# Editing a nanobody against stage V sporulation protein G

The target is stage V sporulation protein G from Halarsenatibacteraceae, possibly one domain of it: MDITDVRIFPVSGSSNLKAFASLTLEDSFVVRGIKVIEGKNGLFASMPDREWKGSYYDVCFPVTNTLREDIQEQVLNGFNRASEKTG

The starting binder is a nanobody (VHH): EVQLVESGGGLVQPGGSLRLSCTASGMDGPIQLMGWYRQAPGNQRELAATIFFPGITLYADSVKGRFTISRDKNTVYLQMNSLKPEDTAVYYCHLLLKIPEYGYFDYWGQGTQVTVSS

The predicted pose of the binder on its target:
């Protein structure tokens, strides 16, 4: 399953939320609301989630490790490129 | 500390049944999924079944219709029916967490042997 587009929307300020992102799968399905977060072990991409009975669960997510790693890599690379342009 | 306690493996004749269980404890965040991977000698570990919280399931094609994954709180079960010799493998419990401010982390059980033999 191929990621065919990634868009990065940087967030101004000093919070650990650094950007929103979207990705397109197979030129056919868009996932919006991905967050680029400066976590305690570095940046990661957080999939969109919702609260359910007191916990938060991802509402859309990769079911294979290969796709999960590819999403992380492409979103974070996109963020780094966007940050270089604005810095 | 995250811990996974597996049980239920063993030796069974072709056509028989086994039920695996795995209980997770010590999590620092919500469970996103639990499931089982399996590894036969000389092969790579492959997905058998997974259950996404709160309840979507996914099965490998080789086990569809024969295996049923279910959960109760932090315990996941794999009911394995109509077992075949090709189901012989070590079955590993798998857990994915989303830990706030740290990201996604996979955890693995120590494995339980399932042997299907005449």
């Amino acid at each position: 399953m191929d990621i065919t587009d990634v868009r990065i929307f940087p967030v101004s300020g000093s919070s650990n939320l650094k950007a929103f992102a979207s990705l397109t799968l197979e030129d056919s399905f868009v996932v919006r609301g991905i967050k680029v977060i400066e976590g305690k072990n570095g940046l990661f991409a957080s999939m969109p989630d919702r609260e359910w009975k007191g916990s938060y669960y991802d509402v859309c997510f990769p079911v294979t490790n290969t796709l999960r790693e590819d999403i992380q890599e492409q979103v974070l690379n996109g963020f780094n490129r966007a940050s270089e342009k604005t810095g | 500390e995250v811990q996974l306690v597996e049980s239920g493996g063993g030796l069974v004749q072709p056509g028989g049944s086994l039920r695996l269980s795995c209980t997770a404890s010590g999590m620092d965040g919500p469970i996103q999924l639990m499931g089982w991977y399996r590894q036969a000698p000389g092969n790579q570990r492959e997905l058998a079944a997974t259950i996404f919280f709160p309840g979507i399931t996914l099965y490998a094609d080789s086990v569809k219709g024969r295996f049923t994954i279910s959960r109760d709180k932090n315990t996941v079960y794999l009911q394995m029916n109509s077992l075949k010799p090709e189901d012989t493998a070590v079955y590993y419990c798998h857990l994915l967490l989303k830990i706030p401010e740290y990201g996604y982390f996979d955890y693995w059980g120590q494995g339980t042997q399932v042997t299907v033999s005449s």

Residues are numbered sequentially along each chain, not by an antibody scheme. At the starting site, binder CDR1 meets target S55, Y56 and D58, while CDR2 lies against target Y57, F61 and V63. CDR3 reaches the target's K40–N41 loop, the stretch containing S46, M47 and D49, strand residue D58 and helix residue R68.

All structures and binding changes described here are computed, not measured. Each trial edits the current lead, initially the starting binder, and is compared with it.

## Trial 1: P30M

Introducing P30M gives much looser predicted binding. In CDR1, binder P30 rests against target S55, whereas the methionine variant has no reliable placement on the target. Proline restricts the backbone and methionine is long and flexible, but the contacts do not reveal the cause. The edit is dropped.

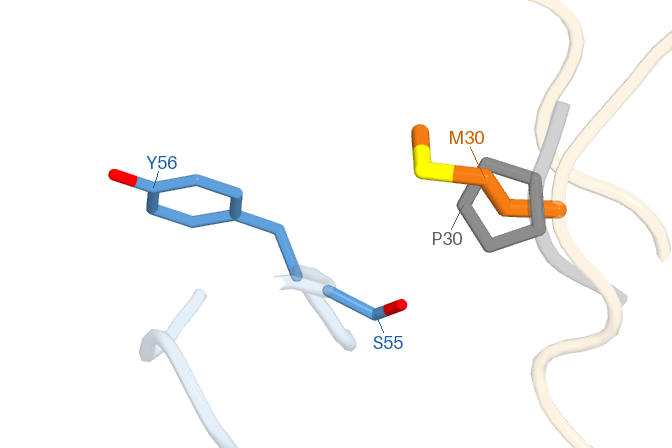
P30M is shown near target S55 and Y56, with the old side chain gray, the new one orange and target residues blue, as in all close-ups. Here and below, any dashes link polar atoms that lie close in one sampled model; the text counts only contacts that most of the models share.

## Trial 2: P30Q/F105T

The binder with P30Q/F105T roughly matches the current lead in predicted binding. Binder Q30 lies against target Y56 and Y57 instead of S55, and CDR3 T105 gives up phenylalanine's faint contact with target N41. Binder Q32 loses its hydrogen bonds to the target backbone, so gains and losses may cancel. Proline is evidently not indispensable at position 30. Neither edit is kept.

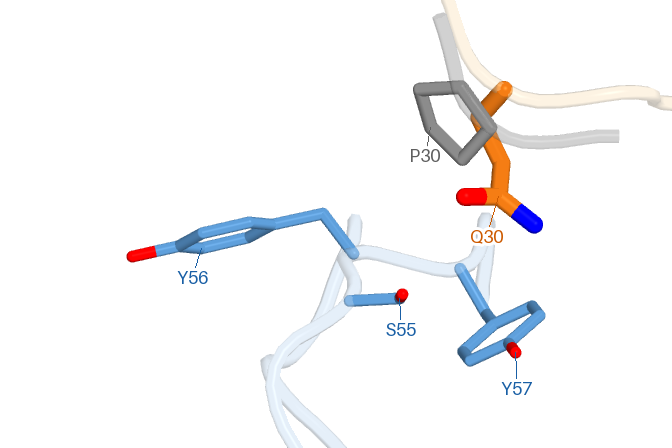
P30Q is shown with target S55, Y56 and Y57.

## Trial 3: L58V/Y102Q

In the L58V/Y102Q variant, predicted recognition of the target is better. In CDR2, the shorter V58 preserves leucine's contact with target V63. In CDR3, Y102 lay against target K40 and N41; Q102 stays against K40 and takes over the backbone-to-backbone hydrogen bond that binder E101 made with it. E101 now hydrogen-bonds to target N16. A slimmer polar residue may suit this polar loop, although the edits are not separated. Both enter the current lead.

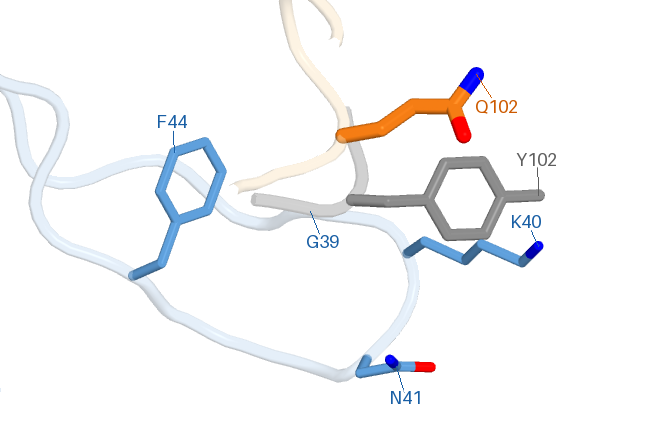
Y102Q is shown with target G39, K40, N41 and F44.

## Trial 4: Q32I/Q102Y

For Q32I/Q102Y, the predicted result is a large loss relative to the current lead. Binder Q32 in CDR1 had hydrogen-bonded to the backbone of target Y56 and D58, which an isoleucine side chain cannot do. The variant's position on the target is uncertain. Since the starting binder accommodates Y102, suspicion falls more on I32, without proof. Both edits are discarded.

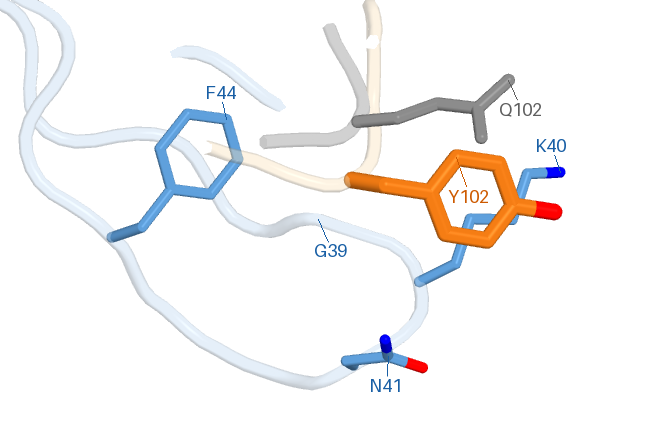
Q102Y is shown with target G39, K40, N41 and F44.

## Trial 5: E101L/G103F

With E101L/G103F, binding is predicted to be far looser, and no dependable complex emerges. Leucine cannot reproduce the hydrogen bond from binder E101 to target N16. Binder G103 only grazes target F44, but a phenyl ring there could crowd the interface or restrict the turn of CDR3. The current lead is unchanged.

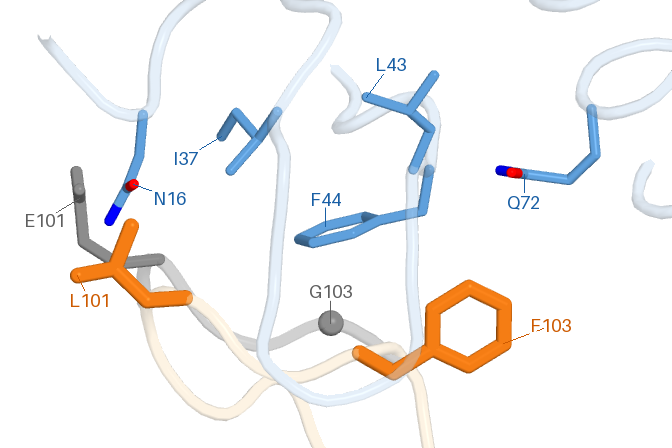
E101L and G103F are shown with target N16, I37, L43, F44 and Q72.

## Trial 6: I56F/Y104F

The binder with I56F/Y104F is predicted to underperform the current lead by a wide margin. CDR2 I56 has only marginal contact with target F61. CDR3 Y104, by contrast, lies against target F44 and D58 and hydrogen-bonds to D58 and the M47 backbone. Phenylalanine lacks its hydroxyl, a plausible reason why the variant finds no settled orientation, though F56 may contribute. Neither edit is retained.

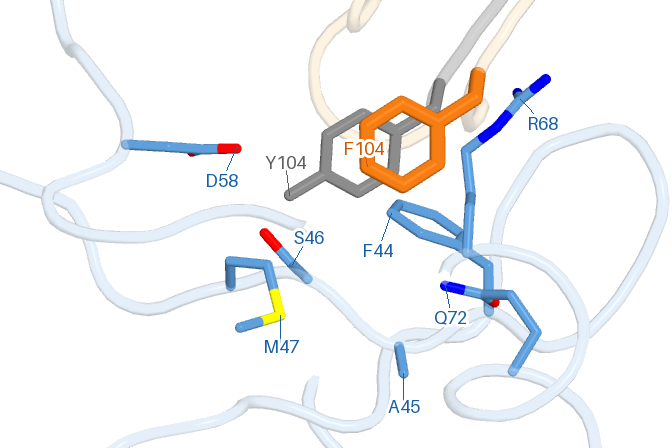
Y104F is shown with target F44, S46, M47 and D58.

## Trial 7: I56M/L96W/F105Q

In the I56M/L96W/F105Q variant, predicted recognition is poorer. In CDR3, W96 lies against target R68 just as leucine did, so the larger ring adds no partner. Binder M56 makes no lasting contact, and Q105 loses phenylalanine's contact with target K40. Binder Y104 also leaves target F44. The reduced packing may explain the decline, and the edits are dropped.

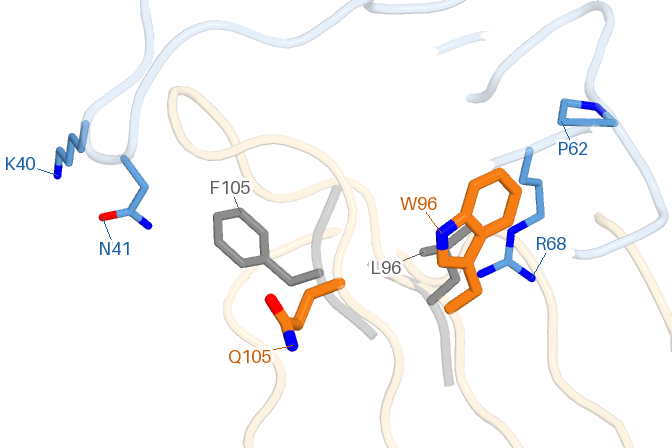
L96W and F105Q are shown with target K40, N41, P62 and R68.

## Trial 8: P30Y/G103I/Y104E

For P30Y/G103I/Y104E, the computed result is a large loss of binding, with no trustworthy arrangement of the complex. Binder P30 had rested against target S55 and Y57, and isoleucine adds a branched side chain at G103. Glutamate replaces the Y104 ring with a negative charge that could repel target D58. Any of these may be responsible, and none is kept.

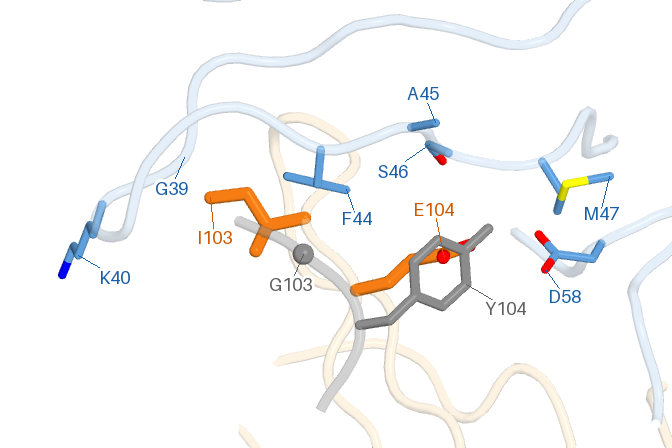
Y104E and G103I are shown with target K40, F44, M47 and D58.

## Trial 9: F52I

Introducing F52I gives tighter predicted binding. In CDR2, F52 touched target F61 and V63, while I52 touches only F61. Binder L33 now reaches V63, and binder Q32 lies against F61 and hydrogen-bonds to the target D58 side chain. The smaller hydrophobic residue may let CDR1 settle closer to this patch. The gain comes despite lost contacts, including binder F53 with target Y57 and binder K98 with the target M47 backbone. F52I joins the current lead.

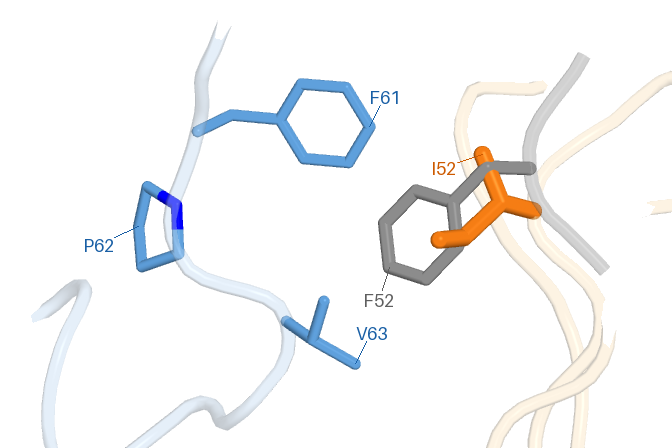
F52I is shown with target F61, P62 and V63.

## Trial 10: K98I/E101D/Y104W

The binder with K98I/E101D/Y104W falls far below the current lead in predicted binding and cannot be placed with confidence. CDR3 K98 had formed salt bridges with target D49 and D58 and a hydrogen bond with S46, all impossible for an isoleucine side chain. Binder D101 has a shorter reach toward target N16, and W104 is bulkier than tyrosine and lacks its hydroxyl. The individual costs are unresolved, and all are discarded.

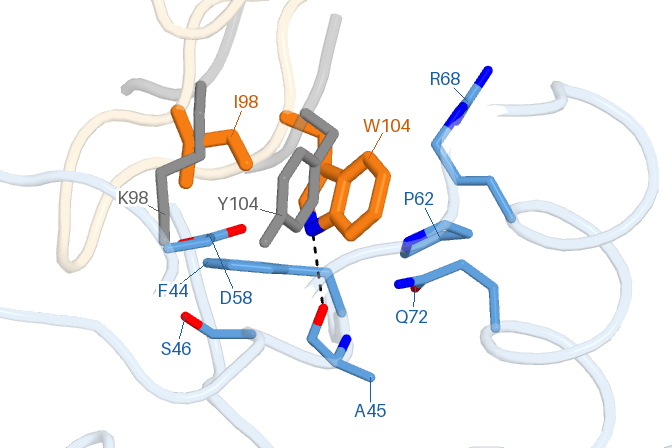
Y104W and K98I are shown with target F44, S46, D58 and R68.

## Trial 11: E101F/Y104F

In the E101F/Y104F variant, predicted recognition is much poorer. Binder F101 exchanges the hydrogen bond to target N16 for glancing contacts. Binder F104 lies against target F44, R68 and Q72, but no longer bonds to M47 or D58. Aromatic packing appears not to make up for the missing polar contacts. The current lead stands.

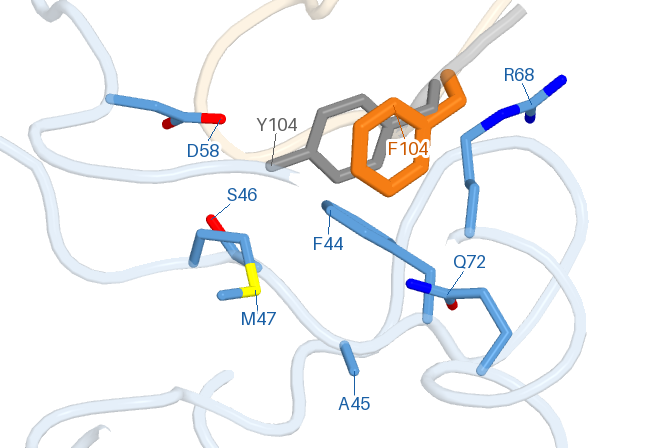
Y104F is shown with target F44, M47, D58, R68 and Q72.

## Trial 12: Y104F/F105A/D106L

For Y104F/F105A/D106L, the predicted result is a steep loss, and the binding geometry is unresolved. These CDR3 edits remove the Y104 hydroxyl, the F105 ring that lay against target K40, and the D106 carboxylate that hydrogen-bonded to target N65 and paired with R68. The nonpolar replacements probably suit this charged surface poorly. They are not carried forward.

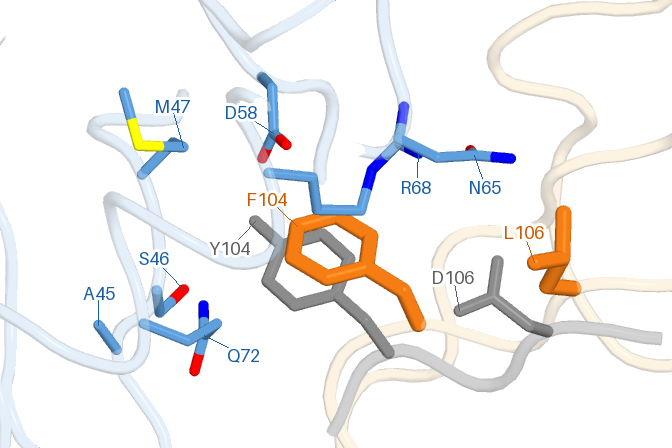
Y104F and D106L are shown with target M47, D58, N65 and R68.

## Trial 13: L96W/D106N

With L96W/D106N, modelled binding is much looser. Binder W96 extends its contact from target R68 to F61 and P62, but neutral N106 only brushes target N65 and R68. Binder framework residue Y37 loses its hold on N65, and binder Q32 its bond to target D58. Added packing seems a poor exchange for the salt bridge and hydrogen bonds. Both edits are dropped.

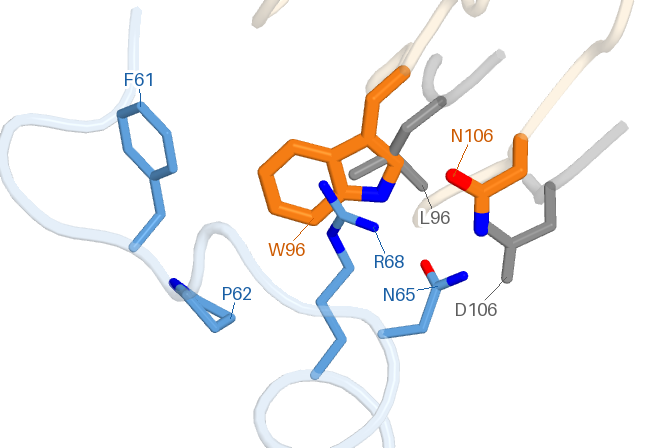
L96W and D106N are shown with target F61, P62, N65 and R68.

## Trial 14: L33I/V58A

The binder with L33I/V58A is expected to underperform the current lead severely. Binder L33 and V58 both contacted target V63; I33 shifts to target F61, and A58 makes no sustained contact. Binder Q32 reverts to bonding with the target backbone. Uncovering hydrophobic V63 is a likely cost, and neither edit is retained.

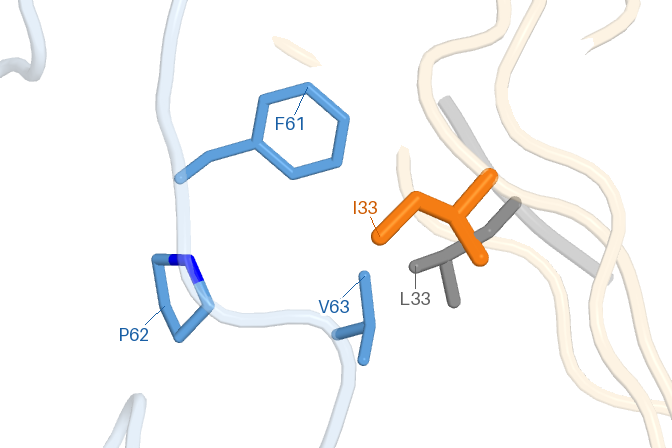
L33I is shown with target F61, P62 and V63.

## Trial 15: G103Y/D106S

In the G103Y/D106S variant, predicted recognition is far poorer, with no credible binding mode. Tyrosine puts a large ring where binder G103 skimmed target F44, and serine cannot keep the salt bridge from binder D106 to target R68. Crowding, lost charge pairing or both could account for this. The edits are discarded.

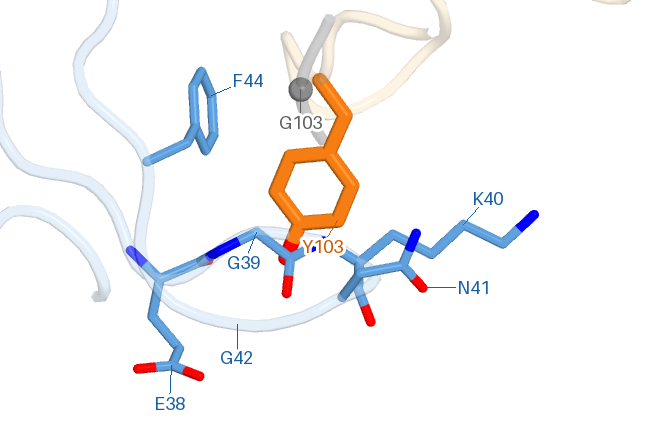
G103Y, laid onto the earlier design's pose, is shown with target E38, G39, K40, N41, G42 and F44.

## Trial 16: L33T/V58M/L96S

For L33T/V58M/L96S, the computed result is a large loss relative to the current lead. Binder T33 and M58 both still touch target V63, though threonine offers less hydrophobic surface than leucine. Binder S96 no longer reaches target R68, and binder F105 leaves target K40. Thinner packing may outweigh a new hydrogen bond from binder Q102 to target N41. None of the edits is kept.

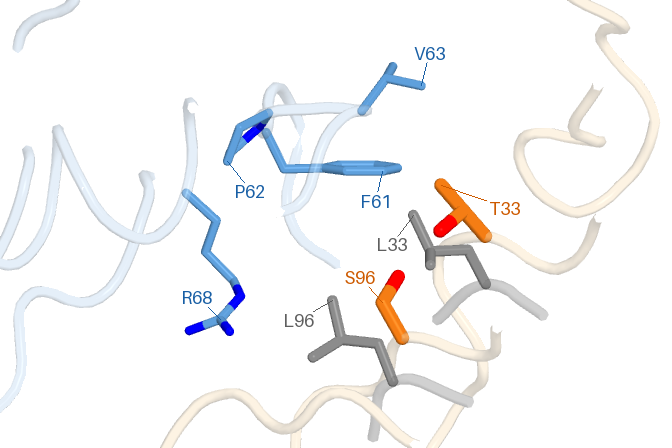
L33T and L96S are shown with target F61, P62, V63 and R68.

## Trial 17: Q102F/Y104R/F105Y

Introducing Q102F/Y104R/F105Y gives far looser predicted binding and leaves the binder's placement in doubt. Binder Q102 and F105 had both engaged target K40. Arginine at 104 could in principle pair with target D58, but may not reproduce the fit of tyrosine's ring and hydroxyl. The cause cannot be isolated, and the current lead remains.

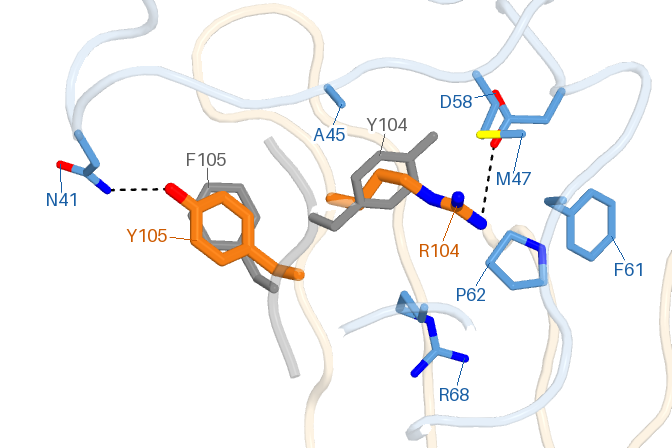
Y104R and F105Y are shown with target N41, M47, D58, F61 and R68.

## Trial 18: D28T/I56E/L96R

The binder with D28T/I56E/L96R is predicted to outbind the current lead. Binder positions 28, in CDR1, and 56 have no persistent target contact before or after. Binder R96 preserves leucine's packing against target R68 and adds hydrogen bonds to N65 and the backbone of P62 and V63. Arginine's long stem and hydrogen-bond donors probably outweigh the nearby like charge of R68, though R96 is not tested alone. All three edits enter the current lead.

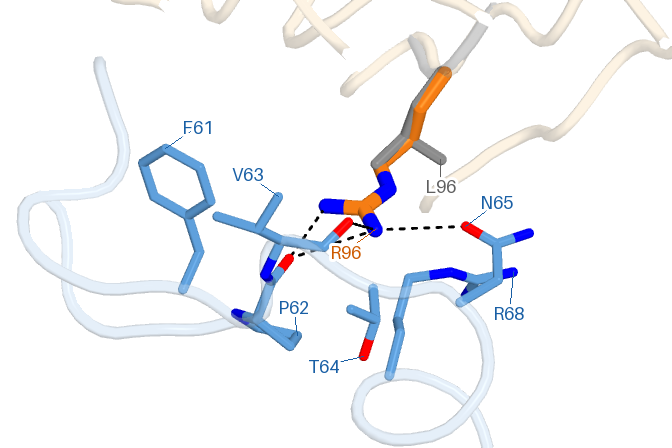
L96R is shown with target P62, V63, N65 and R68.

## Trial 19: Q32M/R96I/Q102Y

In the Q32M/R96I/Q102Y variant, predicted recognition is much poorer. Binder M32 lies against target D58 and F61 without glutamine's hydrogen bond, and I96 gives up arginine's bonds and scarcely reaches target R68. Binder Y102 rests against target K40 and N41, while the backbone bond to K40 returns to binder E101. The lost side-chain hydrogen bonds are a likely cause, and the edits are dropped.

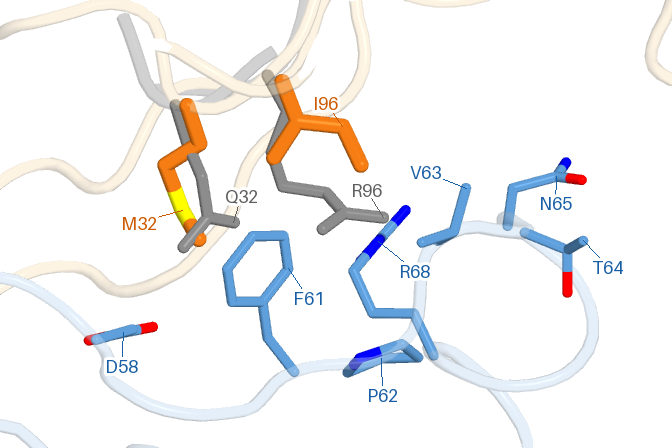
R96I and Q32M are shown with target D58, F61, P62, V63, N65 and R68.

## The final design

The best design comes from trial 18 and carries D28T/F52I/I56E/L58V/L96R/Y102Q. Its interface is modelled with confidence, and it is predicted to bind far better than the starting binder.

Its sequence is: EVQLVESGGGLVQPGGSLRLSCTASGMTGPIQLMGWYRQAPGNQRELAATIIFPGETVYADSVKGRFTISRDKNTVYLQMNSLKPEDTAVYYCHLRLKIPEQGYFDYWGQGTQVTVSS

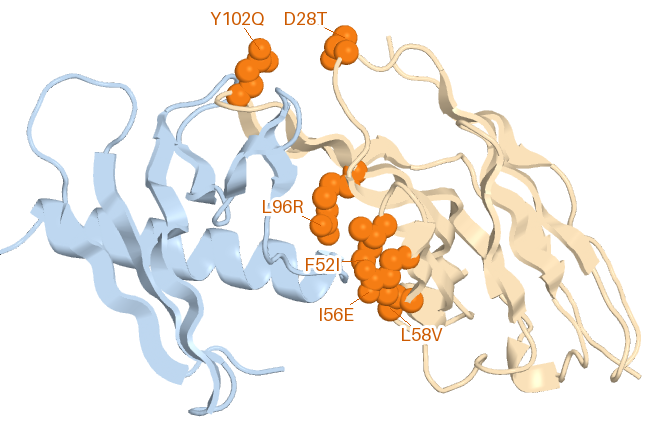
The whole final complex is shown with the target pale blue, the binder pale orange and side chains that differ from the start as orange spheres.

## What the target wants from a binder

Around target D58, the predictions favor charge pairing and hydrogen bonds. Binder K98 supplies a positive charge for target D49 and D58, Q32 an amide for D58, and Y104 a ring against F44 with a hydroxyl for D58 and the M47 backbone.

At target F61 and V63, they favor medium-sized aliphatic side chains: binder L33, I52 and V58. Beside this patch, they favor a long hydrogen-bond donor, binder R96, and an acid, binder D106, to pair with target R68. Binder Y37 and H94 add hydrogen bonds at target N65.

Near target N16 and K40, the preferred binder combination is polar E101 and Q102, glycine at 103 and phenylalanine at 105.

The predictions argue against replacing binder Y104, adding bulk at G103, neutralizing K98 or D106, making position 32 or 101 nonpolar, or withdrawing contact from target V63. These cautions rest on combined edits, so individual costs remain uncertain. Only the benefit of F52I and the penalty of P30M are isolated.